# Side-chain requirements for a nanobody against a bacterial zinc-binding domain

The target is a bacterial protein annotated as containing a probable zinc-binding domain, and the sequence used may be only part of the full protein. The binding site centres on its strands R8–I11 and H16–A20, with neighbouring loop residues such as P7 and S13. This surface mixes the hydrophobic V9, L10, I11 and F19 with the charged R8 and E18.

Target sequence: MESRFEPRVLICSECHEEFAFTVAAQQYFAERGYTEDPKRCKACHMRYKKSQRDQHHPEPVAQNSSDPE

Starting nanobody: QVQLVESGGGSVQAGGSLRLSCAASGSSIRDELMGWYRQAPGKQRELVAAIDVNGKEKYADFVKGRFTISRDNAKNTVYLQMNSLKPEDTAVYYCKATRLSADGPGELLHYWGQGTQVTVSS

Structure prediction before any mutation:
Amino acid sequence: MESRFEPRVLICSECHEEFAFTVAAQQYFAERGYTEDPKRCKACHMRYKKSQRDQHHPEPVAQNSSDPE
Amino acid sequence: QVQLVESGGGSVQAGGSLRLSCAASGSSIRDELMGWYRQAPGKQRELVAAIDVNGKEKYADFVKGRFTISRDNAKNTVYLQMNSLKPEDTAVYYCKATRLSADGPGELLHYWGQGTQVTVSS
């Protein structure tokens, strides 16, 4: 059965701005097996991804010592 | 070119209820994201509730279950049922329609109503 994507308008859960769930984005979701609509617009999604990366970045525990690194 | 007309606003006492209506003309709302926004004096306009083409509802945190958005595509109308009203809900309430532009991928067109006043007395 052939899937047919149509662009849709959604509301971002973070900034509450309207955004398009484009055909390209829907194809990307399908390729990765994502079954739910995106919760965030592109801009808020990018901030969310950066936030997750920053949580995983090793940060010196400067509050414990003055490490030279 | 959608034209939106809000109605149902007015004055009520705290704890009361109002039902706002947004009648659309010029095109069907079937393919549009519909929303209610409000603006109190000296404040920025803020989202109250939205309902997408699939009927999925979103609410601002301050709503806390007191308001319900709904759409009736056959009547080309969107509603906001407002219960347990508080003085802080006093504002002009605006209906908004958002659709995809035919001219470019991901471009949106926005249409606003002129607003209806809601006043909640303590």
């Amino acid at each position: 059965m052939e899937s047919r994507f149509e662009p849709r308008v959604l509301i971002c859960s973070e900034c509450h701005e309207e955004f398009a769930f484009t055909v390209a984005a829907q194809q990307y979701f399908a390729e990765r097996g994502y079954t739910e609509d995106p919760k965030r617009c592109k801009a808020c999604h990018m901030r969310y991804k950066k936030s997750q990366r920053d949580q995983h970045h090793p940060e010196p525990v400067a509050q414990n010592s003055s490490d030279p690194e | 070119q959608v034209q939106l007309v809000e109605s149902g606003g007015g004055s009520v006492q705290a704890g009361g209820s109002l039902r706002l209506s947004c009648a659309a003309s010029g095109s069907s709302i079937r393919d549009e994201l519909m929303g209610w926004y409000r603006q109190a004096p000296g404040k920025q306009r803020e989202l109250v509730a939205a309902i997408d083409v699939n009927g999925k509802e979103k609410y601002a945190d301050f709503v806390k279950g007191r308001f319900t958005i709904s759409r009736d595509n056959a009547k080309n109308t969107v509603y906001l049922q407002m219960n347990s009203l508080k003085p802080e809900d006093t504002a002009v309430y605006y209906c908004k329609a958002t659709r995809l532009s035919a001219d470019g991928p991901g471009e949106l067109l926005h249409y606003w109503g002129q607003g209806t006043q809601v006043t909640v007395s303590s």

The structures and effects on binding described here are plausible estimates from structure prediction, and none has been measured. Residues are numbered sequentially along each chain, without an antibody numbering scheme. Each round makes swaps in the nanobody and compares the result with the template, the best design so far.

## The CDR loops over the target strands

Round 1 introduces L33I+T98N. In the starting design, L33 of CDR1 rests on target V9, L10 and I11, while T98 of CDR3 lies against target V9 and E18 and hydrogen-bonds to the latter. The binder ends up with far worse predicted binding, and the template stays. No reliable pose emerges, so new contacts cannot be assigned. Both swaps alter shape beside target V9, which may leave little room for adjustment.

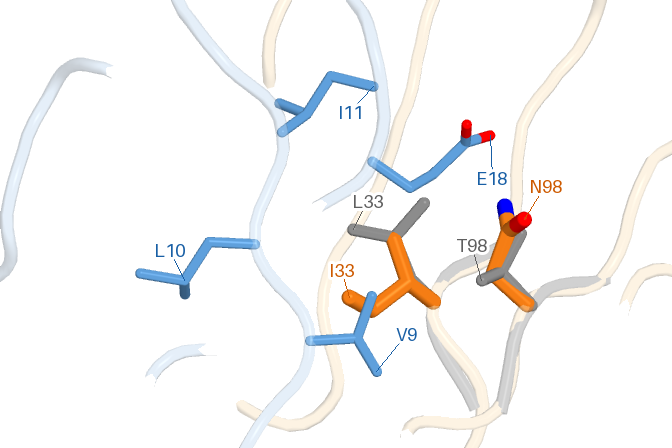
L33I+T98N overlaid on the earlier pose near target V9, L10, I11 and E18, with old side chains gray, new ones orange and target residues blue. Throughout, dashed lines are the polar contacts of just the one model drawn; only those that persist from model to model count as bonds in the text.

Round 2 pairs T98Y+L108R, replacing that threonine and a CDR3 leucine that covers target E18 and F19. Predicted affinity falls sharply, and the variant is set aside. Its placement is uncertain, but tyrosine may be too large for position 98, and arginine may be a poor substitute for leucine's nonpolar surface.

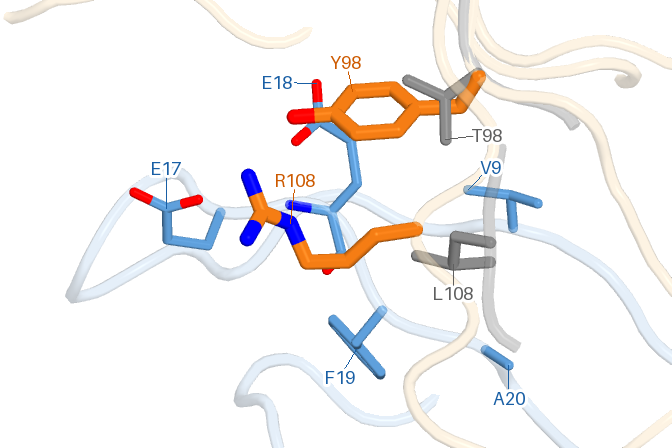
T98Y+L108R laid onto the earlier pose, with target V9, E17, E18, F19 and A20.

Round 3 makes E32L+E57T, in CDR1 and CDR2, where neither glutamate has a lasting contact with the target. The modelled complex seems about as tightly bound as before, and the template is retained. The replacements also stay clear of the target, which probably explains why removing the charges matters so little.

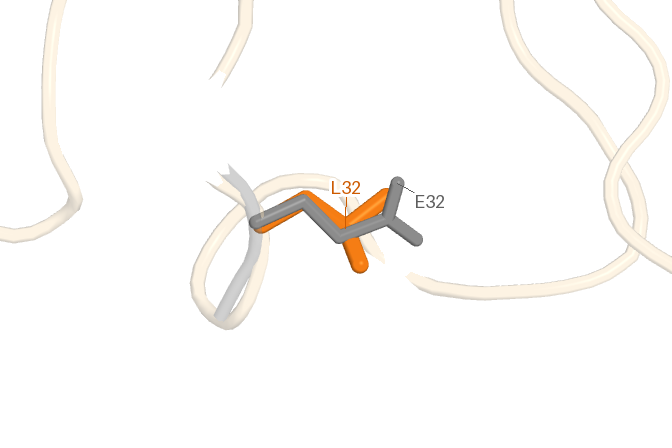
E32L, with no target residue near enough to be drawn.

Round 4 combines K58L+T98Y+G106F. K58 in CDR2 lies against target I11 and hydrogen-bonds to its backbone and to target S13. T98 contacts target V9 and E18, and G106 in CDR3 only grazes target A20 and T22. Predicted binding is impaired, so none of the swaps is kept. The pose is unresolved, and either lost hydrogen bonds or added aromatic bulk could be responsible.

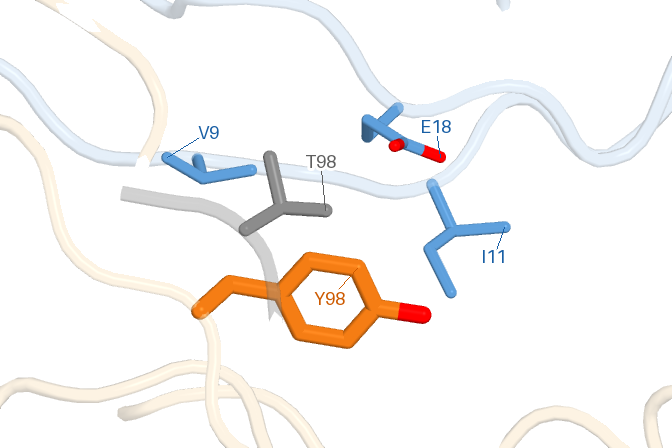
T98Y beside target V9, I11 and E18.

Round 5 tries K58L+R99F+L108K, changing the lysine at target I11 and S13, a CDR3 arginine that brushes target V9, and the leucine over target E18 and F19. The prediction is that this variant plausibly binds worse, leaving the template unchanged. No dependable pose is found. As in round 2, a positive charge at 108 brings no evident benefit despite the nearby glutamate, although the accompanying swaps could mask one.

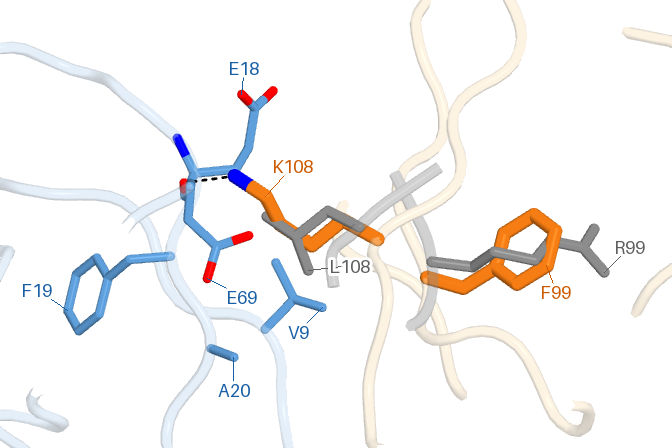
R99F+L108K with target V9, E18, F19, A20 and E69.

Round 6 applies N54D+K58R to CDR2. N54 lightly touches target R8, and K58 hydrogen-bonds to target I11 and S13. The binder is expected to end up binding worse, and the pair is dropped. Aspartate might seem a natural partner for target R8, and arginine preserves lysine's charge, but the variant has no settled pose and the contacts offer no explanation.

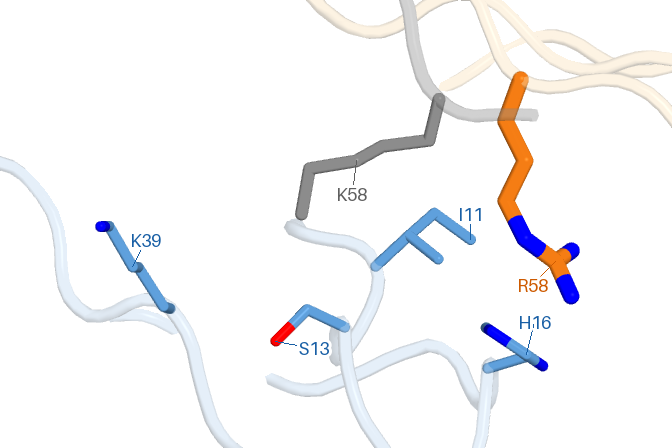
K58R near target I11, S13, H16 and K39.

## The surroundings of target V9 and E18

Round 7 introduces D52E+T98K+H110E. D52 in CDR2 skims target V9 and L10, while T98 and the CDR3 residue H110 both lie against target E18. Predicted affinity goes down, and the template stands. Without a credible pose the cause is conjectural: E110 could repel target E18, and lysine may be too long for position 98.

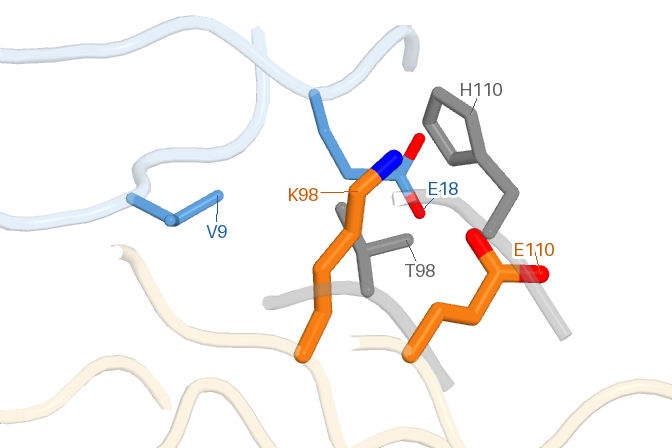
T98K+H110E with target V9 and E18.

Round 8 makes T98A+L100F, altering the threonine at target V9 and E18 and a CDR3 leucine that spans target P7, R8 and V9. The computed complex seems more loosely bound and is not pursued. Its geometry is unclear, but alanine cannot supply threonine's side-chain hydrogen bond, and phenylalanine may crowd the start of the target strand.

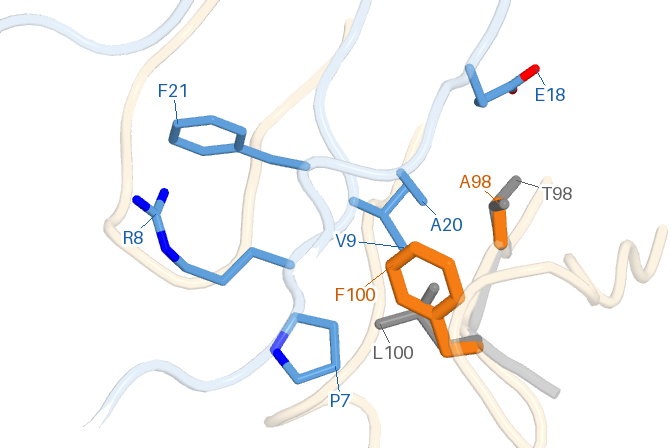
T98A+L100F superimposed on the earlier pose, with target P7, R8, V9, E18, A20 and F21.

Round 9 pairs L33I+L108A, changing the leucines that cover target V9–I11 and target E18 and F19, respectively. Predicted binding is severely impaired, and the template remains. No trustworthy pose results. Isoleucine branches closer to the backbone than leucine and may fit awkwardly, while alanine at 108 would give up much of the packing surface.

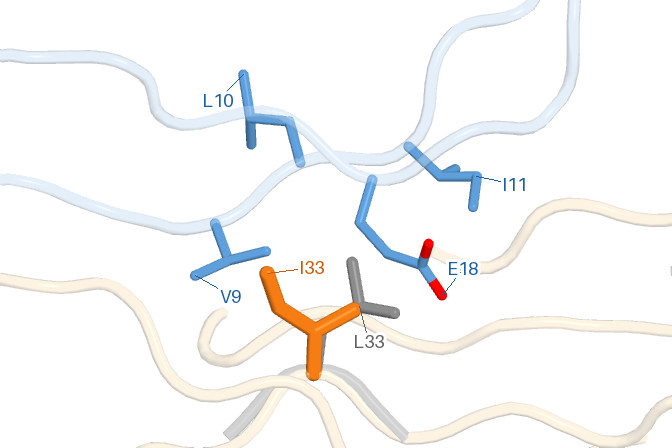
L33I placed on the earlier pose beside target V9, L10, I11 and E18.

Round 10 combines L33Y+V53Q+T98Y. L33 and T98 both touch target V9, and V53 in CDR2 leans on target R8. In the prediction, the variant plausibly binds far worse, so it is discarded. It cannot be placed with confidence, though two tyrosines beside the same valine could well hold the proteins apart.

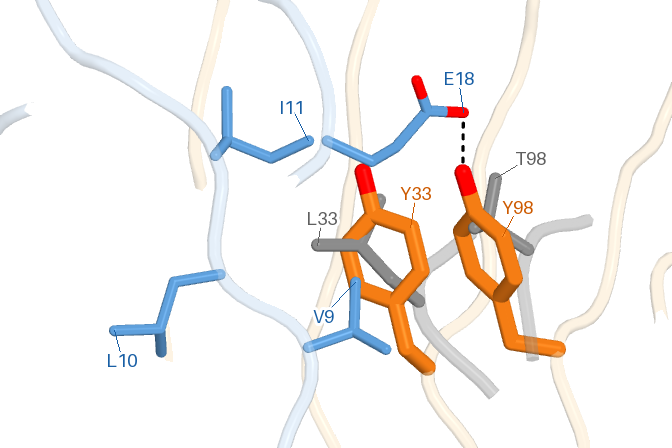
L33Y+T98Y with target V9, L10, I11 and E18.

Round 11 tests L33I+L100D, replacing the leucines on target V9–I11 and target P7–V9. The binder ends up with much weaker predicted binding, and the starting design remains the template. The pose is again undetermined. Aspartate may be costly to bury against proline and valine. Every variant carrying L33I has also fared very poorly, which casts suspicion on that swap without isolating it.

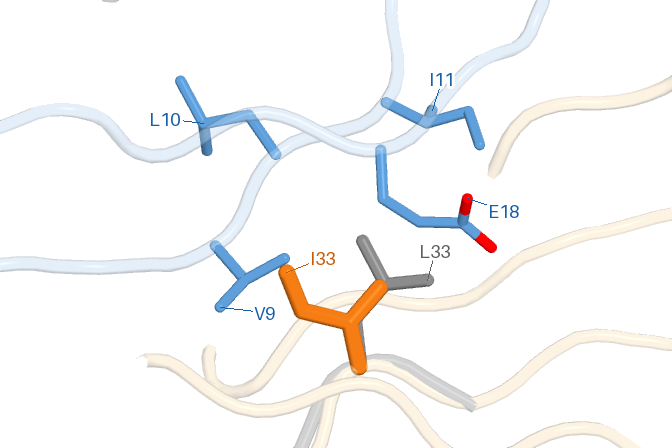
L33I overlaid on the earlier pose, with target V9, L10, I11 and E18.

Round 12 introduces T98S+L108P at two CDR3 positions that touch target E18. Predicted affinity declines, and neither swap is adopted. No convincing pose is obtained. Serine keeps the hydroxyl but lacks a methyl group that may pack against target V9, and proline could distort the loop.

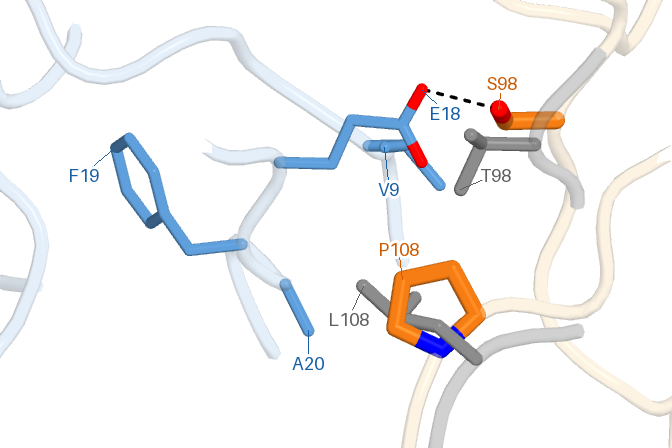
T98S+L108P near target V9, E18, F19 and A20.

## The target strand from R8 to I11 and its flanking loops

Round 13 makes K58Y+L100A, exchanging the lysine that hydrogen-bonds to target I11 and S13 and the leucine across target P7–V9. The predicted complex seems more tightly bound, and this variant becomes the template. Y58 packs against target I11 without lysine's hydrogen bonds, which are therefore apparently dispensable. A100 retains only the contact with target P7. Binder L108 now also reaches target A20, while binder H110 leaves target E18. The smaller residue at 100 may let CDR3 settle differently, although the tyrosine could equally account for the gain.

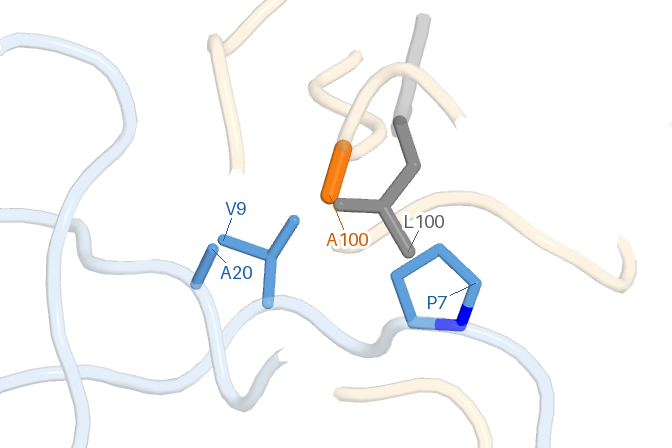
L100A with target P7, V9 and A20, showing the old binder laid onto the new pose.

Round 14 adds D31Y+V53S. D31 in CDR1 has no persistent target contact, and V53 rests on target R8. Predicted binding is improved, and both swaps are carried forward. Y31 lies against target E6 and R8 and forms a backbone-to-backbone hydrogen bond with target V9. S53 keeps the contact with target R8 and hydrogen-bonds to the backbone of target V9, including through its own main chain.

Binder D52 now packs on target L10 and I11 and hydrogen-bonds to the I11 backbone, while binder L33 loses target L10 and binder A50 loses target I11. Together, the swaps appear to let CDR1 and CDR2 engage the strand's exposed backbone, a form of recognition that depends on close approach and precise alignment.

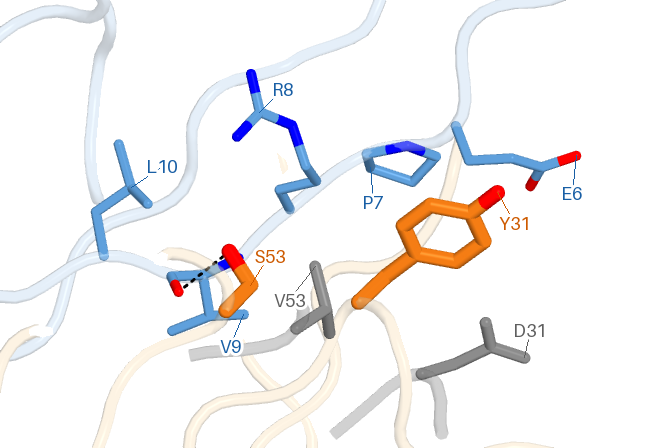
D31Y+V53S along target E6, P7, R8, V9 and L10.

Round 15 tries Y31F+Y58H+A100Q. In the current template, Y31 contacts target E6, R8 and V9, Y58 has moved onto target H16, and A100 sits against target A20. The modelled variant plausibly binds far worse, so the round 14 template is kept. The pose shifts: F31 has no stable contact, H58 meets target I11, and Q100 meets target P7. Binder D52 loses its hold on target L10 and I11. New contacts from binder E32, Y37 and L47, to target V9, E18 and I11 respectively, apparently fail to compensate. The missing hydroxyl at 31, the smaller ring at 58 or the longer side chain at 100 could each upset the alignment.

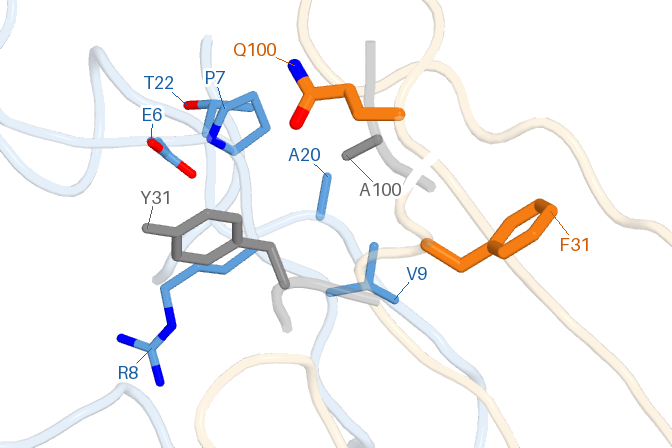
Y31F+A100Q with target E6, P7, R8, V9, A20 and T22.

Round 16 combines E32L+L33A+R99M. E32 and R99 only brush target V9, whereas L33 now packs against target V9, I11 and E18. The binder ends up with better predicted binding, and the variant becomes the template. L32 and M99 remain marginal contacts, and A33 keeps target V9 and E18 but releases I11. Binder K56 gains contact with target S13, and binder H110 loses a hydrogen bond it had been making to target E18. Relief of crowding at 33 would fit the poor showing of isoleucine and tyrosine there, but the other swaps may also contribute.

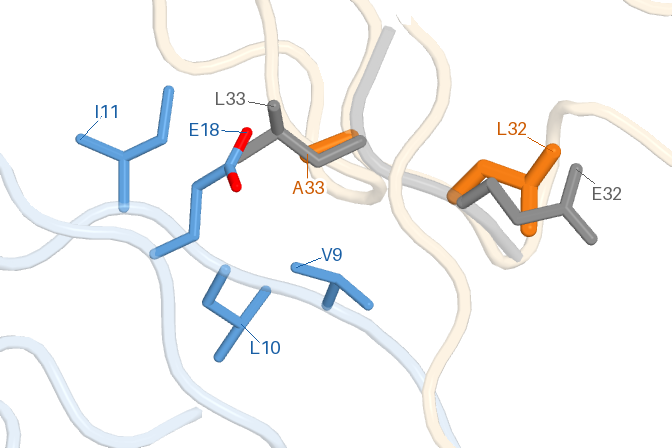
E32L+L33A beside target V9, L10, I11 and E18.

Round 17 introduces D52V+T98I+A102I. D52 packs on target L10 and I11 and hydrogen-bonds to the I11 backbone, T98 packs on target V9 and E18 and hydrogen-bonds to E18, and A102 in CDR3 grazes target P7. Predicted affinity goes down, and the template is unchanged. V52 and I98 preserve the packing but lose the hydrogen bonds, while I102 stays peripheral. Binder S53 gains a hydrogen bond to target R8 and binder Y58 reaches target I11, but the contacts of binder A33, N54 and K56 with target E18, R8 and S13 lapse. Hydrophobic packing seems insufficient to replace the polar interactions.

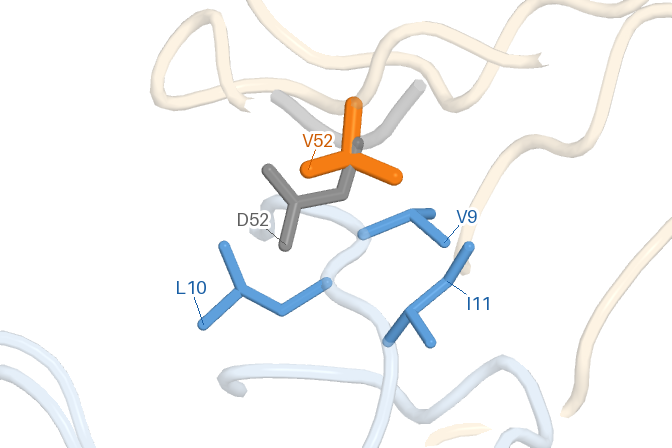
D52V against target V9, L10 and I11.

## The assembled interface

The best design overall comes from round 16 and carries D31Y+E32L+L33A+V53S+K58Y+R99M+L100A. It is predicted to bind far better than the starting nanobody, although confidence in its interface is only moderate.

Final nanobody: QVQLVESGGGSVQAGGSLRLSCAASGSSIRYLAMGWYRQAPGKQRELVAAIDSNGKEYYADFVKGRFTISRDNAKNTVYLQMNSLKPEDTAVYYCKATMASADGPGELLHYWGQGTQVTVSS

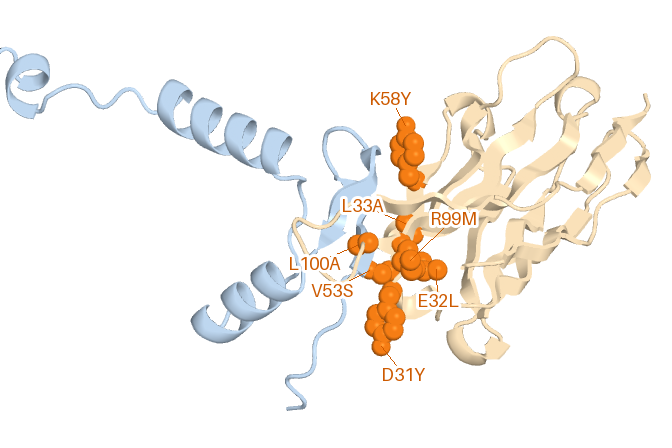
The final complex, with the target pale blue, the binder pale orange and side chains that differ from the start as orange spheres.

The predictions favor a binder that follows the backbone of the target's R8–I11 strand. Binder Y31 covers target E6 and R8, and both it and the small, polar S53 hydrogen-bond to the backbone of target V9. Binder D52 engages the backbone of target I11, while binder N54 hydrogen-bonds to target R8 and D37. Binder K56 and the aromatic Y58 extend the interface to target S13 and H16.

On the other strand, target E18 takes a salt bridge from binder K96 and a hydrogen bond from binder T98, whose combination of hydroxyl and compact packing surface appears well suited to the position. Binder L108 supplies nonpolar cover for target E18, F19 and A20. Alanine at binder positions 33 and 100 seems to allow a close fit.

The same predictions argue against bulky or β-branched residues at binder position 33, large or charged ones at 100, replacing T98 or L108, and trading the hydrogen bond of D52 for hydrophobic packing. Because every swap is tested alongside others, these preferences are inferences from combinations.